# A nanobody against a bacterial anti-sigma factor antagonist

The binder covered a largely helical surface of a bacterial anti-sigma factor antagonist, where exposed aromatic and aliphatic side chains lay among several basic ones. The binder was a 122-residue nanobody, numbered here sequentially along the chain rather than by an antibody scheme. All structures and changes in binding were predicted, and none was measured.

Target sequence: MDINRTHYNRCSVVWANGRIDTNTAPDLEKAFKEVINENKANIVFDMDEVNFISSRGIWVILETQKACKREDGDFVIAQANEDIKKSLDLAGVQHFVHMYDDLIEAVGSF

Starting nanobody: QVQLVESGGGVVQAGGSLRLSCAASGSIYNIYMMAWYRQAPGNVRRLVAAITSDGTSTNYEDSVRGRFTISRDNAENTVSLQMNSLKPEDTAIYYCNVRTYDYAADTATDSWGQGTQVTVSS

The predicted pose of the binder on its target:
């Protein structure tokens, strides 16, 4: 799993690829925490190259969303594929996290 | 396993109020979401309201927004639904839902109450 970060004026984009599972989710969680610790609590998670997410990965998403809200920010998802959206929807992520098909739209939501 | 005990359903006239309560017990570590769903006859079970485990985020079905309030008491692991300005269209079986994450098994689990009937008469 590769993880990249891009900082814009109003948000930070965190991008990851491959599988988000028990082995890789901790690295993703650390990356999100680092962004929040830099006082950048507006996060776009770009999932364009993510092809699998486990329950551990979904937990990381929900914990990060809560952390962003505690800092008066927000956490949104961009470019999740249909299988990823199904997994997120079954877990109830859509109730708290807005999902965008388009990365530019997700960044522009801030 | 999580055990859910629902209370507060009943019959009420349109414009009235009810408060539903759901107490969670058992394997309640790492709750990440608590919610109320409802199911009218012949329809699928649909979300009414959801709350994150720390209470920082809520979501409501559009038809109940401004009338219903979901809240959580962390000390008692209780989720409540205050239902005001009730309409006949709110008539349904209301179900408590709790979602937990188990780190050891790397699994998320839904738990459901048995449901409580709410009937709103005109």
């Amino acid at each position: 799993m590769d993880i990249n970060r891009t900082h814009y004026n109003r948000c930070s984009v965190v991008w990851a690829n491959g599988r988000i599972d028990t082995n890789t989710a901790p690295d993703l969680e650390k990356a999100f925490k680092e962004v929040i610790n830099e006082n950048k609590a507006n996060i776009v998670f770009d999932m364009d190259e993510v092809n699998f997410i486990s329950s551990r990965g979904i937990w990381v998403i929900l914990e990060t969303q809560k952390a962003c809200k505690r800092e008066d920010g927000d956490f949104v998802i961009a470019q999740a594929n249909e299988d990823i959206k199904k997994s997120l929807d079954l877990a109830g992520v859509q109730h708290f996290v807005h999902m965008y098909d388009d990365l530019i739209e997700a960044v522009g939501s801030f | 396993q999580v055990q859910l005990v629902e209370s507060g359903g009943g019959v009420v006239q349109a414009g009235g109020s009810l408060r539903l309560s759901c107490a969670a017990s058992g394997s309640i570590y790492n709750i990440y979401m608590m919610a109320w769903y409802r199911q009218a006859p012949g329809n699928v079970r649909r979300l009414v309201a959801a709350i994150t485990s720390d209470g920082t985020s809520t979501n409501y079905e559009d038809s109940v927004r401004g009338r219903f309030t979901i809240s959580r008491d962390n000390a008692e692991n209780t989720v409540s639904l205050q239902m005001n300005s009730l309409k006949p269209e709110d008539t349904a079986i209301y179900y408590c839902n709790v979602r937990t994450y188990d780190y050891a098994a790397d699994t998320a689990t839904d738990s459901w109450g048995q449901g409580t009937q709410v009937t709103v008469s005109s």

Each trial compared one mutation with the parent sequence, meaning the best design up to that point.

## The start of CDR2 and the CDR3 aspartate

Trial 1 scored p.Ser53Thr in CDR2, and the predicted verdict was detrimental. Serine had hydrogen-bonded to target Lys66, and threonine did the same. Binder Arg99 and Ala108 even gained contacts with target Ala91 and Ser55, respectively. The interface did not explain the loss, though a branched side chain may have suited the loop less well.

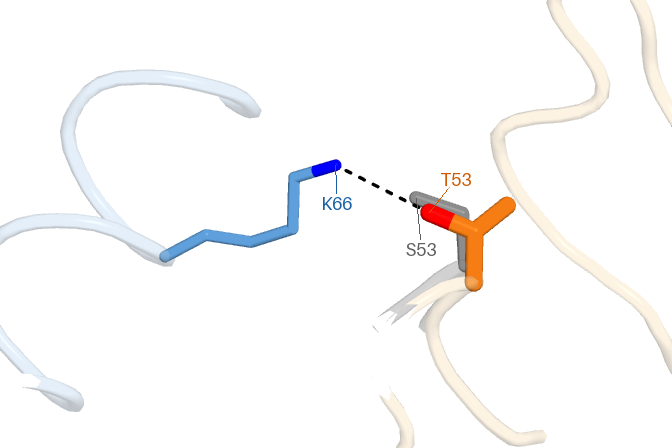
Close-up of p.Ser53Thr with target Lys66, showing the old side chain in gray, the new one in orange and the target in blue. Throughout, dashed lines are the polar contacts of just the one model drawn; the text counts only contacts that most of the models share.

In trial 2, the p.Ile51Phe variant was predicted to perform worse than the parent sequence. Both side chains only grazed target Phe96. Binder Tyr37, Arg99 and Tyr103 picked up contacts, but the bond from binder Ser53 to target Lys66 disappeared. The larger ring may have disturbed CDR2 without adding useful surface of its own.

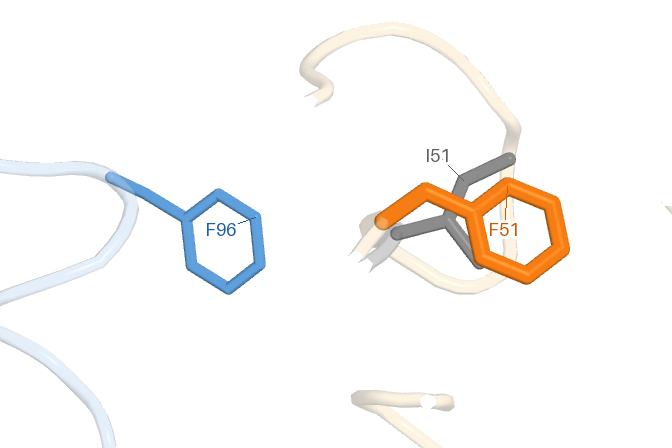
Close-up of p.Ile51Phe with target Phe96.

Trial 3 introduced p.Asp106Asn in CDR3, which was modelled as destabilizing for binding. Aspartate had hydrogen-bonded to target Thr22 and the Arg56 backbone, while also resting against Arg56. Asparagine merely brushed target Ser54, Ser55 and Arg56. Since the two residues are similar in size, the charged carboxylate was probably what suited this site.

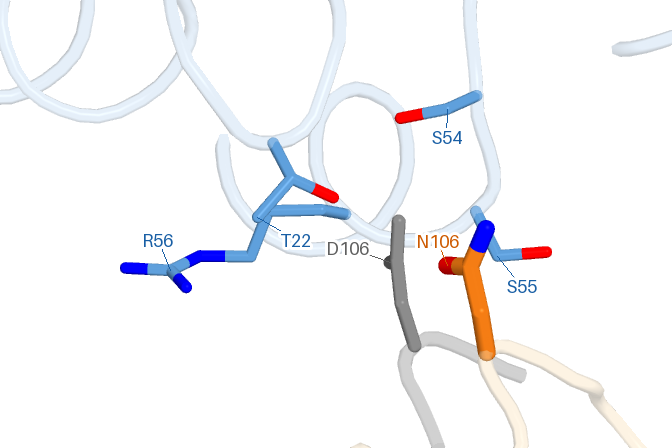
Close-up of p.Asp106Asn with target Thr22, Ser54, Ser55 and Arg56.

## CDR2 over target Phe96

Trial 4 assessed p.Ser57Ala, and the binder was expected to underperform the parent sequence by a wide margin. Serine had hydrogen-bonded to target Gln65 while lying against Phe96. The variant could not be placed reliably, so its contacts were unknown, but the missing hydroxyl was the natural suspect.

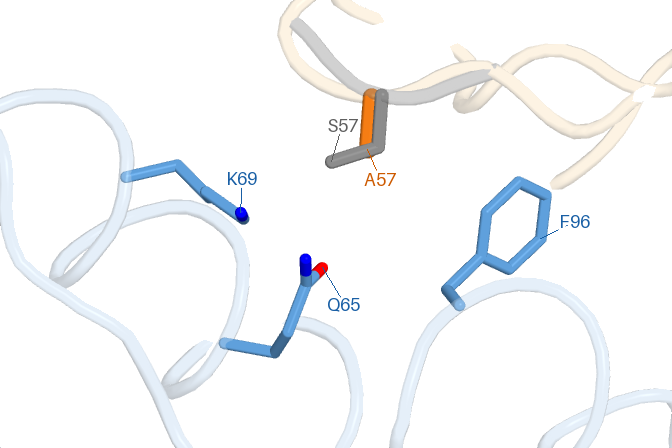
Close-up of p.Ser57Ala with target Gln65, Lys69 and Phe96.

Trial 5 scored p.Thr52Asn as strongly beneficial in the prediction. Threonine had touched target Lys66 and Phe96, whereas asparagine retained only Phe96. In CDR1, binder Asn30 gained contact with target Trp59. These small shifts hardly accounted for so large a gain, and asparagine may simply have favored a better loop shape. This variant became the parent sequence.

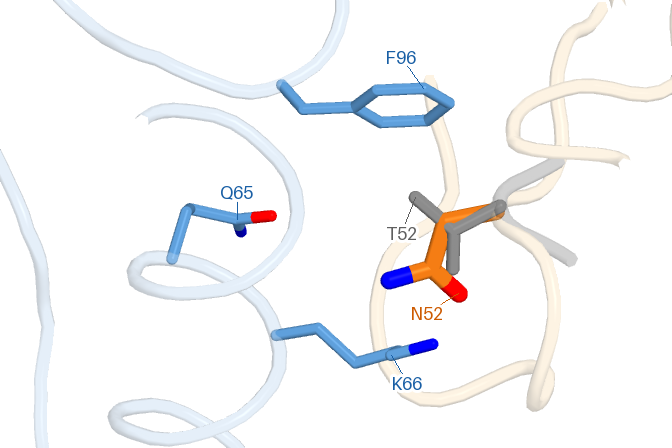
Close-up of p.Thr52Asn with target Gln65, Lys66 and Phe96.

In trial 6, the p.Ser57Pro variant was computed to perform far worse than the parent sequence. No trustworthy binding arrangement emerged. Like alanine, proline lacks the hydroxyl that had bonded to target Gln65, and it also constrains the backbone. Together, the two replacements suggested a need for that small polar side chain.

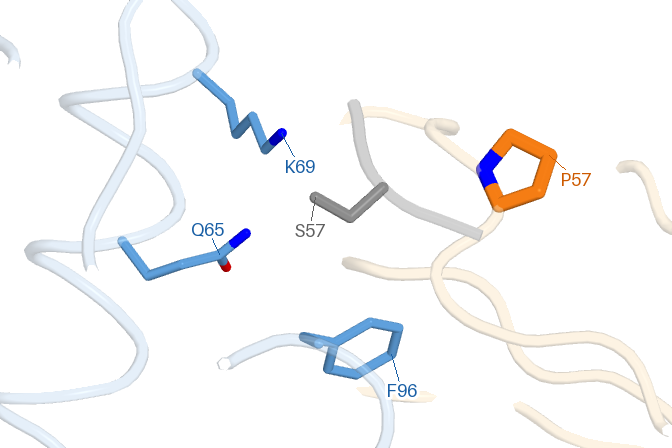
Close-up of p.Ser57Pro with target Gln65, Lys69 and Phe96, the variant laid onto the earlier design's pose.

## CDR1 and CDR3 around target Arg56 and Trp59

Trial 7 brought p.Asp106Gly, predicted to be heavily destabilizing for binding. The hydrogen bonds to target Thr22 and the Arg56 backbone vanished, leaving only a faint contact with Ser55. As with asparagine, losing the carboxylate was the likely cause, and glycine may have loosened the loop as well.

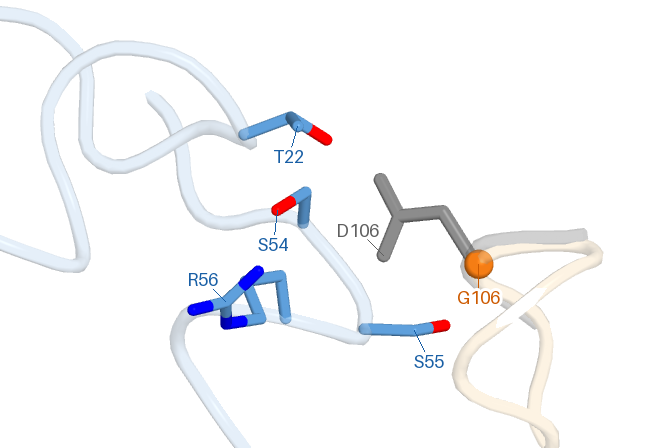
Close-up of p.Asp106Gly with target Thr22, Ser54, Ser55 and Arg56.

Trial 8 assessed p.Asn30Val, and the modelled binder underperformed the parent sequence. Both residues lay against target Trp59, so the contacts offered no explanation. A more hydrophobic side chain beside an aromatic ring was evidently no guarantee of improvement.

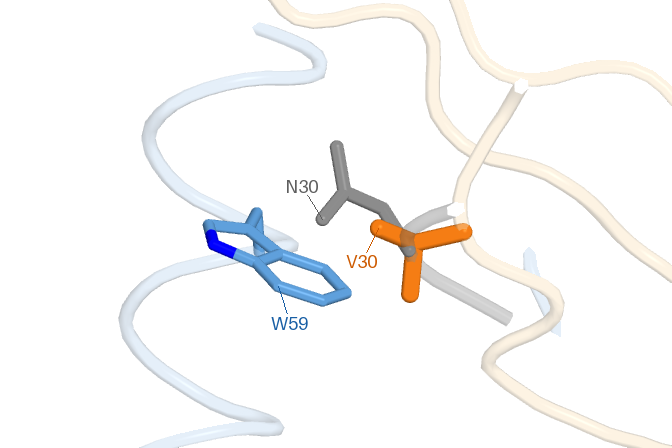
Close-up of p.Asn30Val with target Trp59.

Trial 9 scored p.Tyr101Thr, with a computed verdict of detrimental. Tyrosine had spread across target Ser55, Arg56 and Trp59, but threonine scarcely reached Ser55 and Trp59. Hydrogen bonds also disappeared from binder Arg99 to the target Ala91 backbone, from binder Tyr103 to target Trp59, and from binder Asp106 to target Thr22. The ring probably both covered this patch and positioned the rest of CDR3.

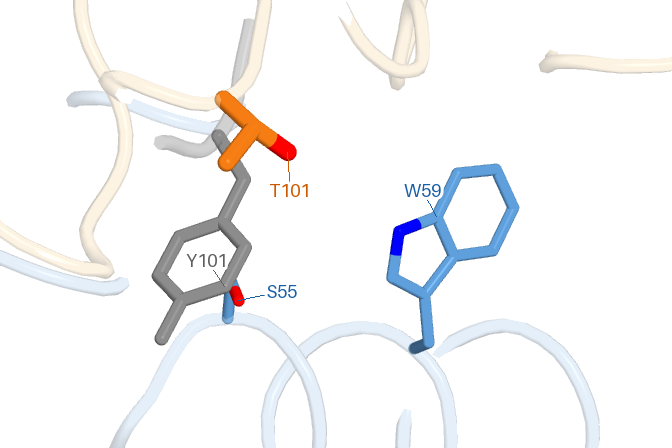
Close-up of p.Tyr101Thr with target Ser55 and Trp59, the old binder laid onto the new pose.

In trial 10, the p.Tyr103Ile variant was expected to perform on par with the parent sequence. Tyrosine had leaned on target Arg56 and Trp59 and hydrogen-bonded to the latter. Isoleucine kept only nonpolar contact with Trp59, suggesting that the hydrogen bond contributed little. Tyrosine was retained.

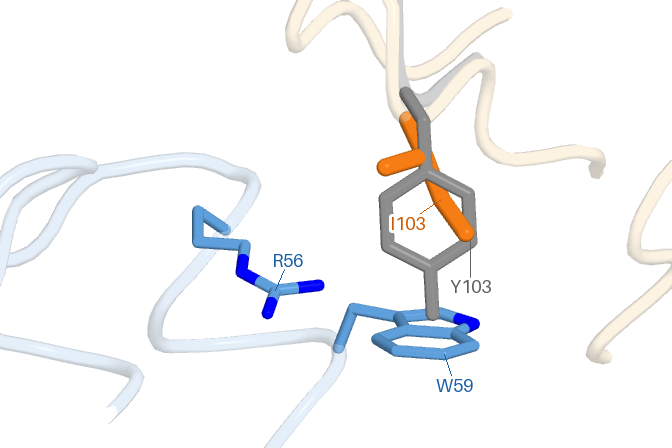
Close-up of p.Tyr103Ile with target Arg56 and Trp59.

## The target's His95 and Trp59 flanks

Trial 11 made p.Asn59Met in CDR2, which the prediction rated sharply destabilizing for binding. Both side chains contacted target His95, and the clearer change appeared in CDR1. There, binder Tyr32 exchanged its hydrogen bond to the target Ala91 backbone for one to the Ser55 backbone, and came against target Ile58. The longer methionine may have shifted how the nanobody sat.

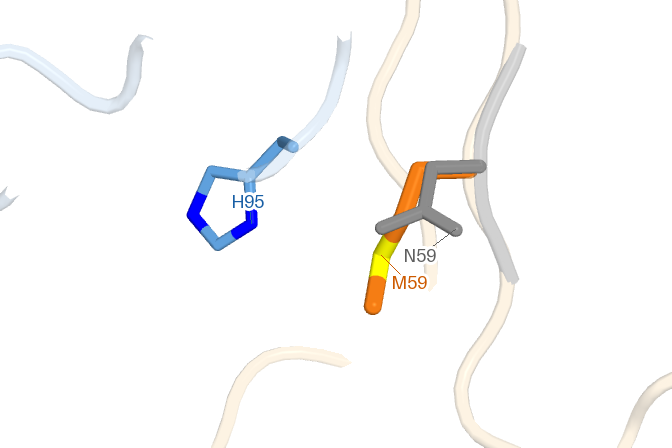
Close-up of p.Asn59Met with target His95.

Trial 12 assessed p.Tyr103Asn, and the binder was predicted to perform like the parent sequence. Asparagine gave up the tyrosine's contact with target Arg56 and its bond to Trp59, hardly reaching that ring at all. Even the nonpolar contact kept by isoleucine therefore seemed dispensable.

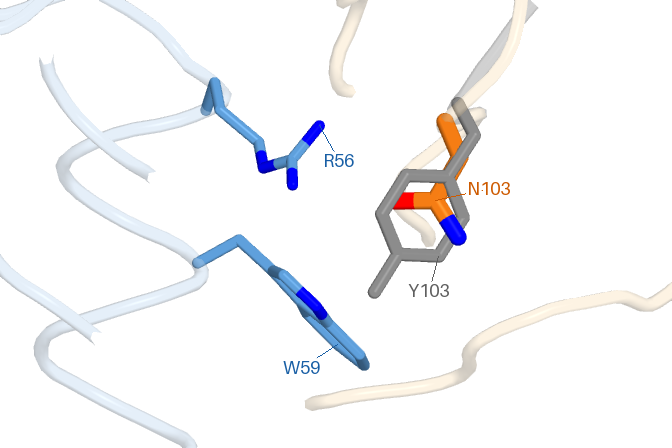
Close-up of p.Tyr103Asn with target Arg56 and Trp59.

Trial 13 scored p.Tyr103Arg as inconsequential for modelled binding. The tyrosine's contacts were replaced by a positive charge close to target Arg56, normally an unfavorable pairing. Tolerance of aliphatic, polar and charged residues alike suggested a forgiving position, perhaps open to solvent. The parent sequence again kept its tyrosine.

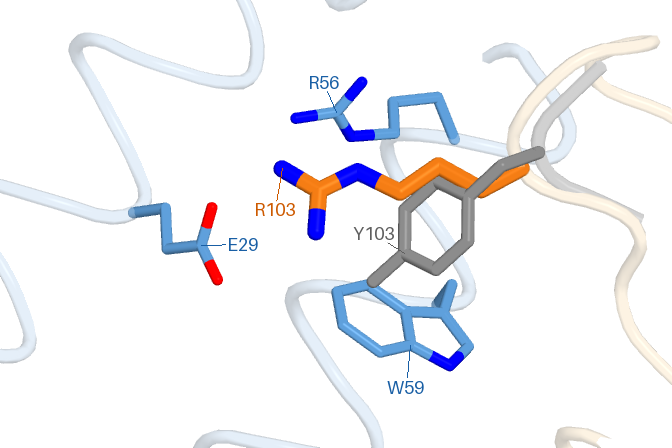
Close-up of p.Tyr103Arg with target Glu29, Arg56 and Trp59.

## The basic rim and the surface around target Ala91

In trial 14, the p.Asp54Phe variant was predicted to perform much worse than the parent sequence. Binder Asp54 had rested against target Lys66 and formed a salt bridge with Arg70. The variant's position on the target was too uncertain to interpret. A bulky, uncharged ring was presumably a poor substitute for an acid facing basic residues.

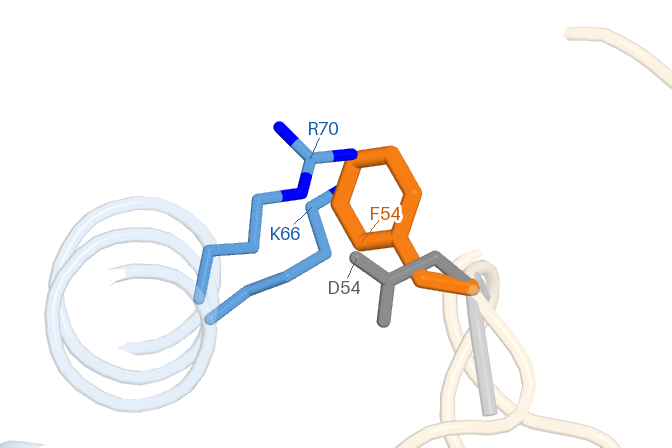
Close-up of p.Asp54Phe with target Lys66 and Arg70, the variant laid onto the earlier design's pose.

Trial 15 introduced p.Met33Arg in CDR1, computed to be severely destabilizing for binding. Methionine had nestled against target His95 and Phe96, whereas the arginine variant yielded no dependable model of the complex. Pressing a charge against this aromatic patch would probably have cost hydration with little in return.

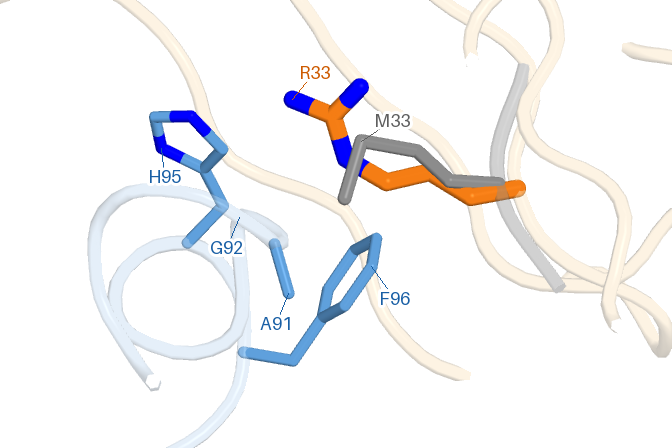
Close-up of p.Met33Arg with target Ala91, Gly92, His95 and Phe96, the variant laid onto the earlier design's pose.

Trial 16 assessed p.Ala108Val in CDR3, and the binder was expected to outperform the parent sequence. Alanine had made a backbone hydrogen bond to target Ser55. Valine instead settled against target Ala91, while the backbone of binder Asp106 bonded to Ser55. The extra methyl groups probably added nonpolar contact while the loop kept its polar link. This mutation was carried forward.

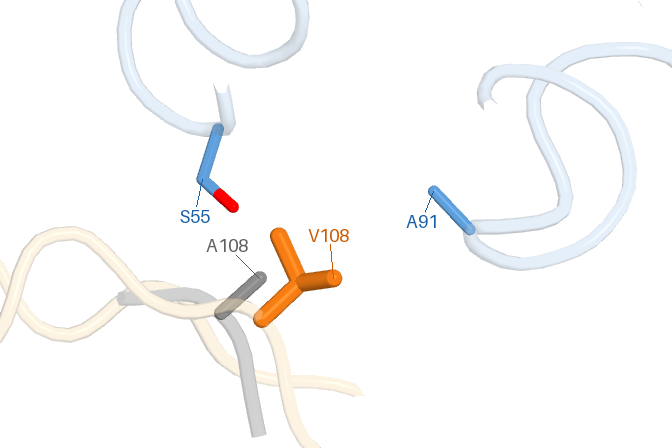
Close-up of p.Ala108Val with target Ser55 and Ala91.

## The interface as a whole

The best design carried p.Thr52Asn/p.Ala108Val. Its predicted binding was far better than that of the starting nanobody, and its interface was modelled with confidence.

Final nanobody: QVQLVESGGGVVQAGGSLRLSCAASGSIYNIYMMAWYRQAPGNVRRLVAAINSDGTSTNYEDSVRGRFTISRDNAENTVSLQMNSLKPEDTAIYYCNVRTYDYAADTVTDSWGQGTQVTVSS

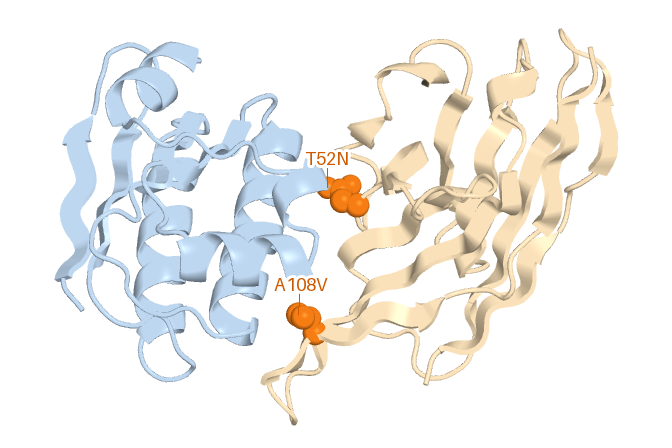
The whole final complex, with the target in pale blue, the binder in pale orange and the side chains that differ from the start as orange spheres.

The predictions favored nonpolar coverage of the target's exposed rings: binder Met33 against His95 and Phe96, and a large aromatic at binder position 101 against Arg56 and Trp59. A modest hydrophobe, binder Val108, suited target Ala91. Binder Tyr32 and Arg99 also bonded to the backbone there, although neither was mutated.

Around these patches, the predictions favored compact polar residues. Binder Asp54 faced target Lys66 and Arg70, Asp106 engaged target Thr22 and Arg56, and Ser57 offered its hydroxyl to target Gln65. Asparagine was preferred at binder positions 30, 52 and 59, and serine at 53, for less clear reasons. Position 103 accepted every replacement tried without gaining from any.

The changes to avoid, on these predictions, were removing either aspartate's charge or the Ser57 hydroxyl, shrinking Tyr101, placing a positive charge at binder position 33, and adding bulk at binder positions 51, 53 or 59.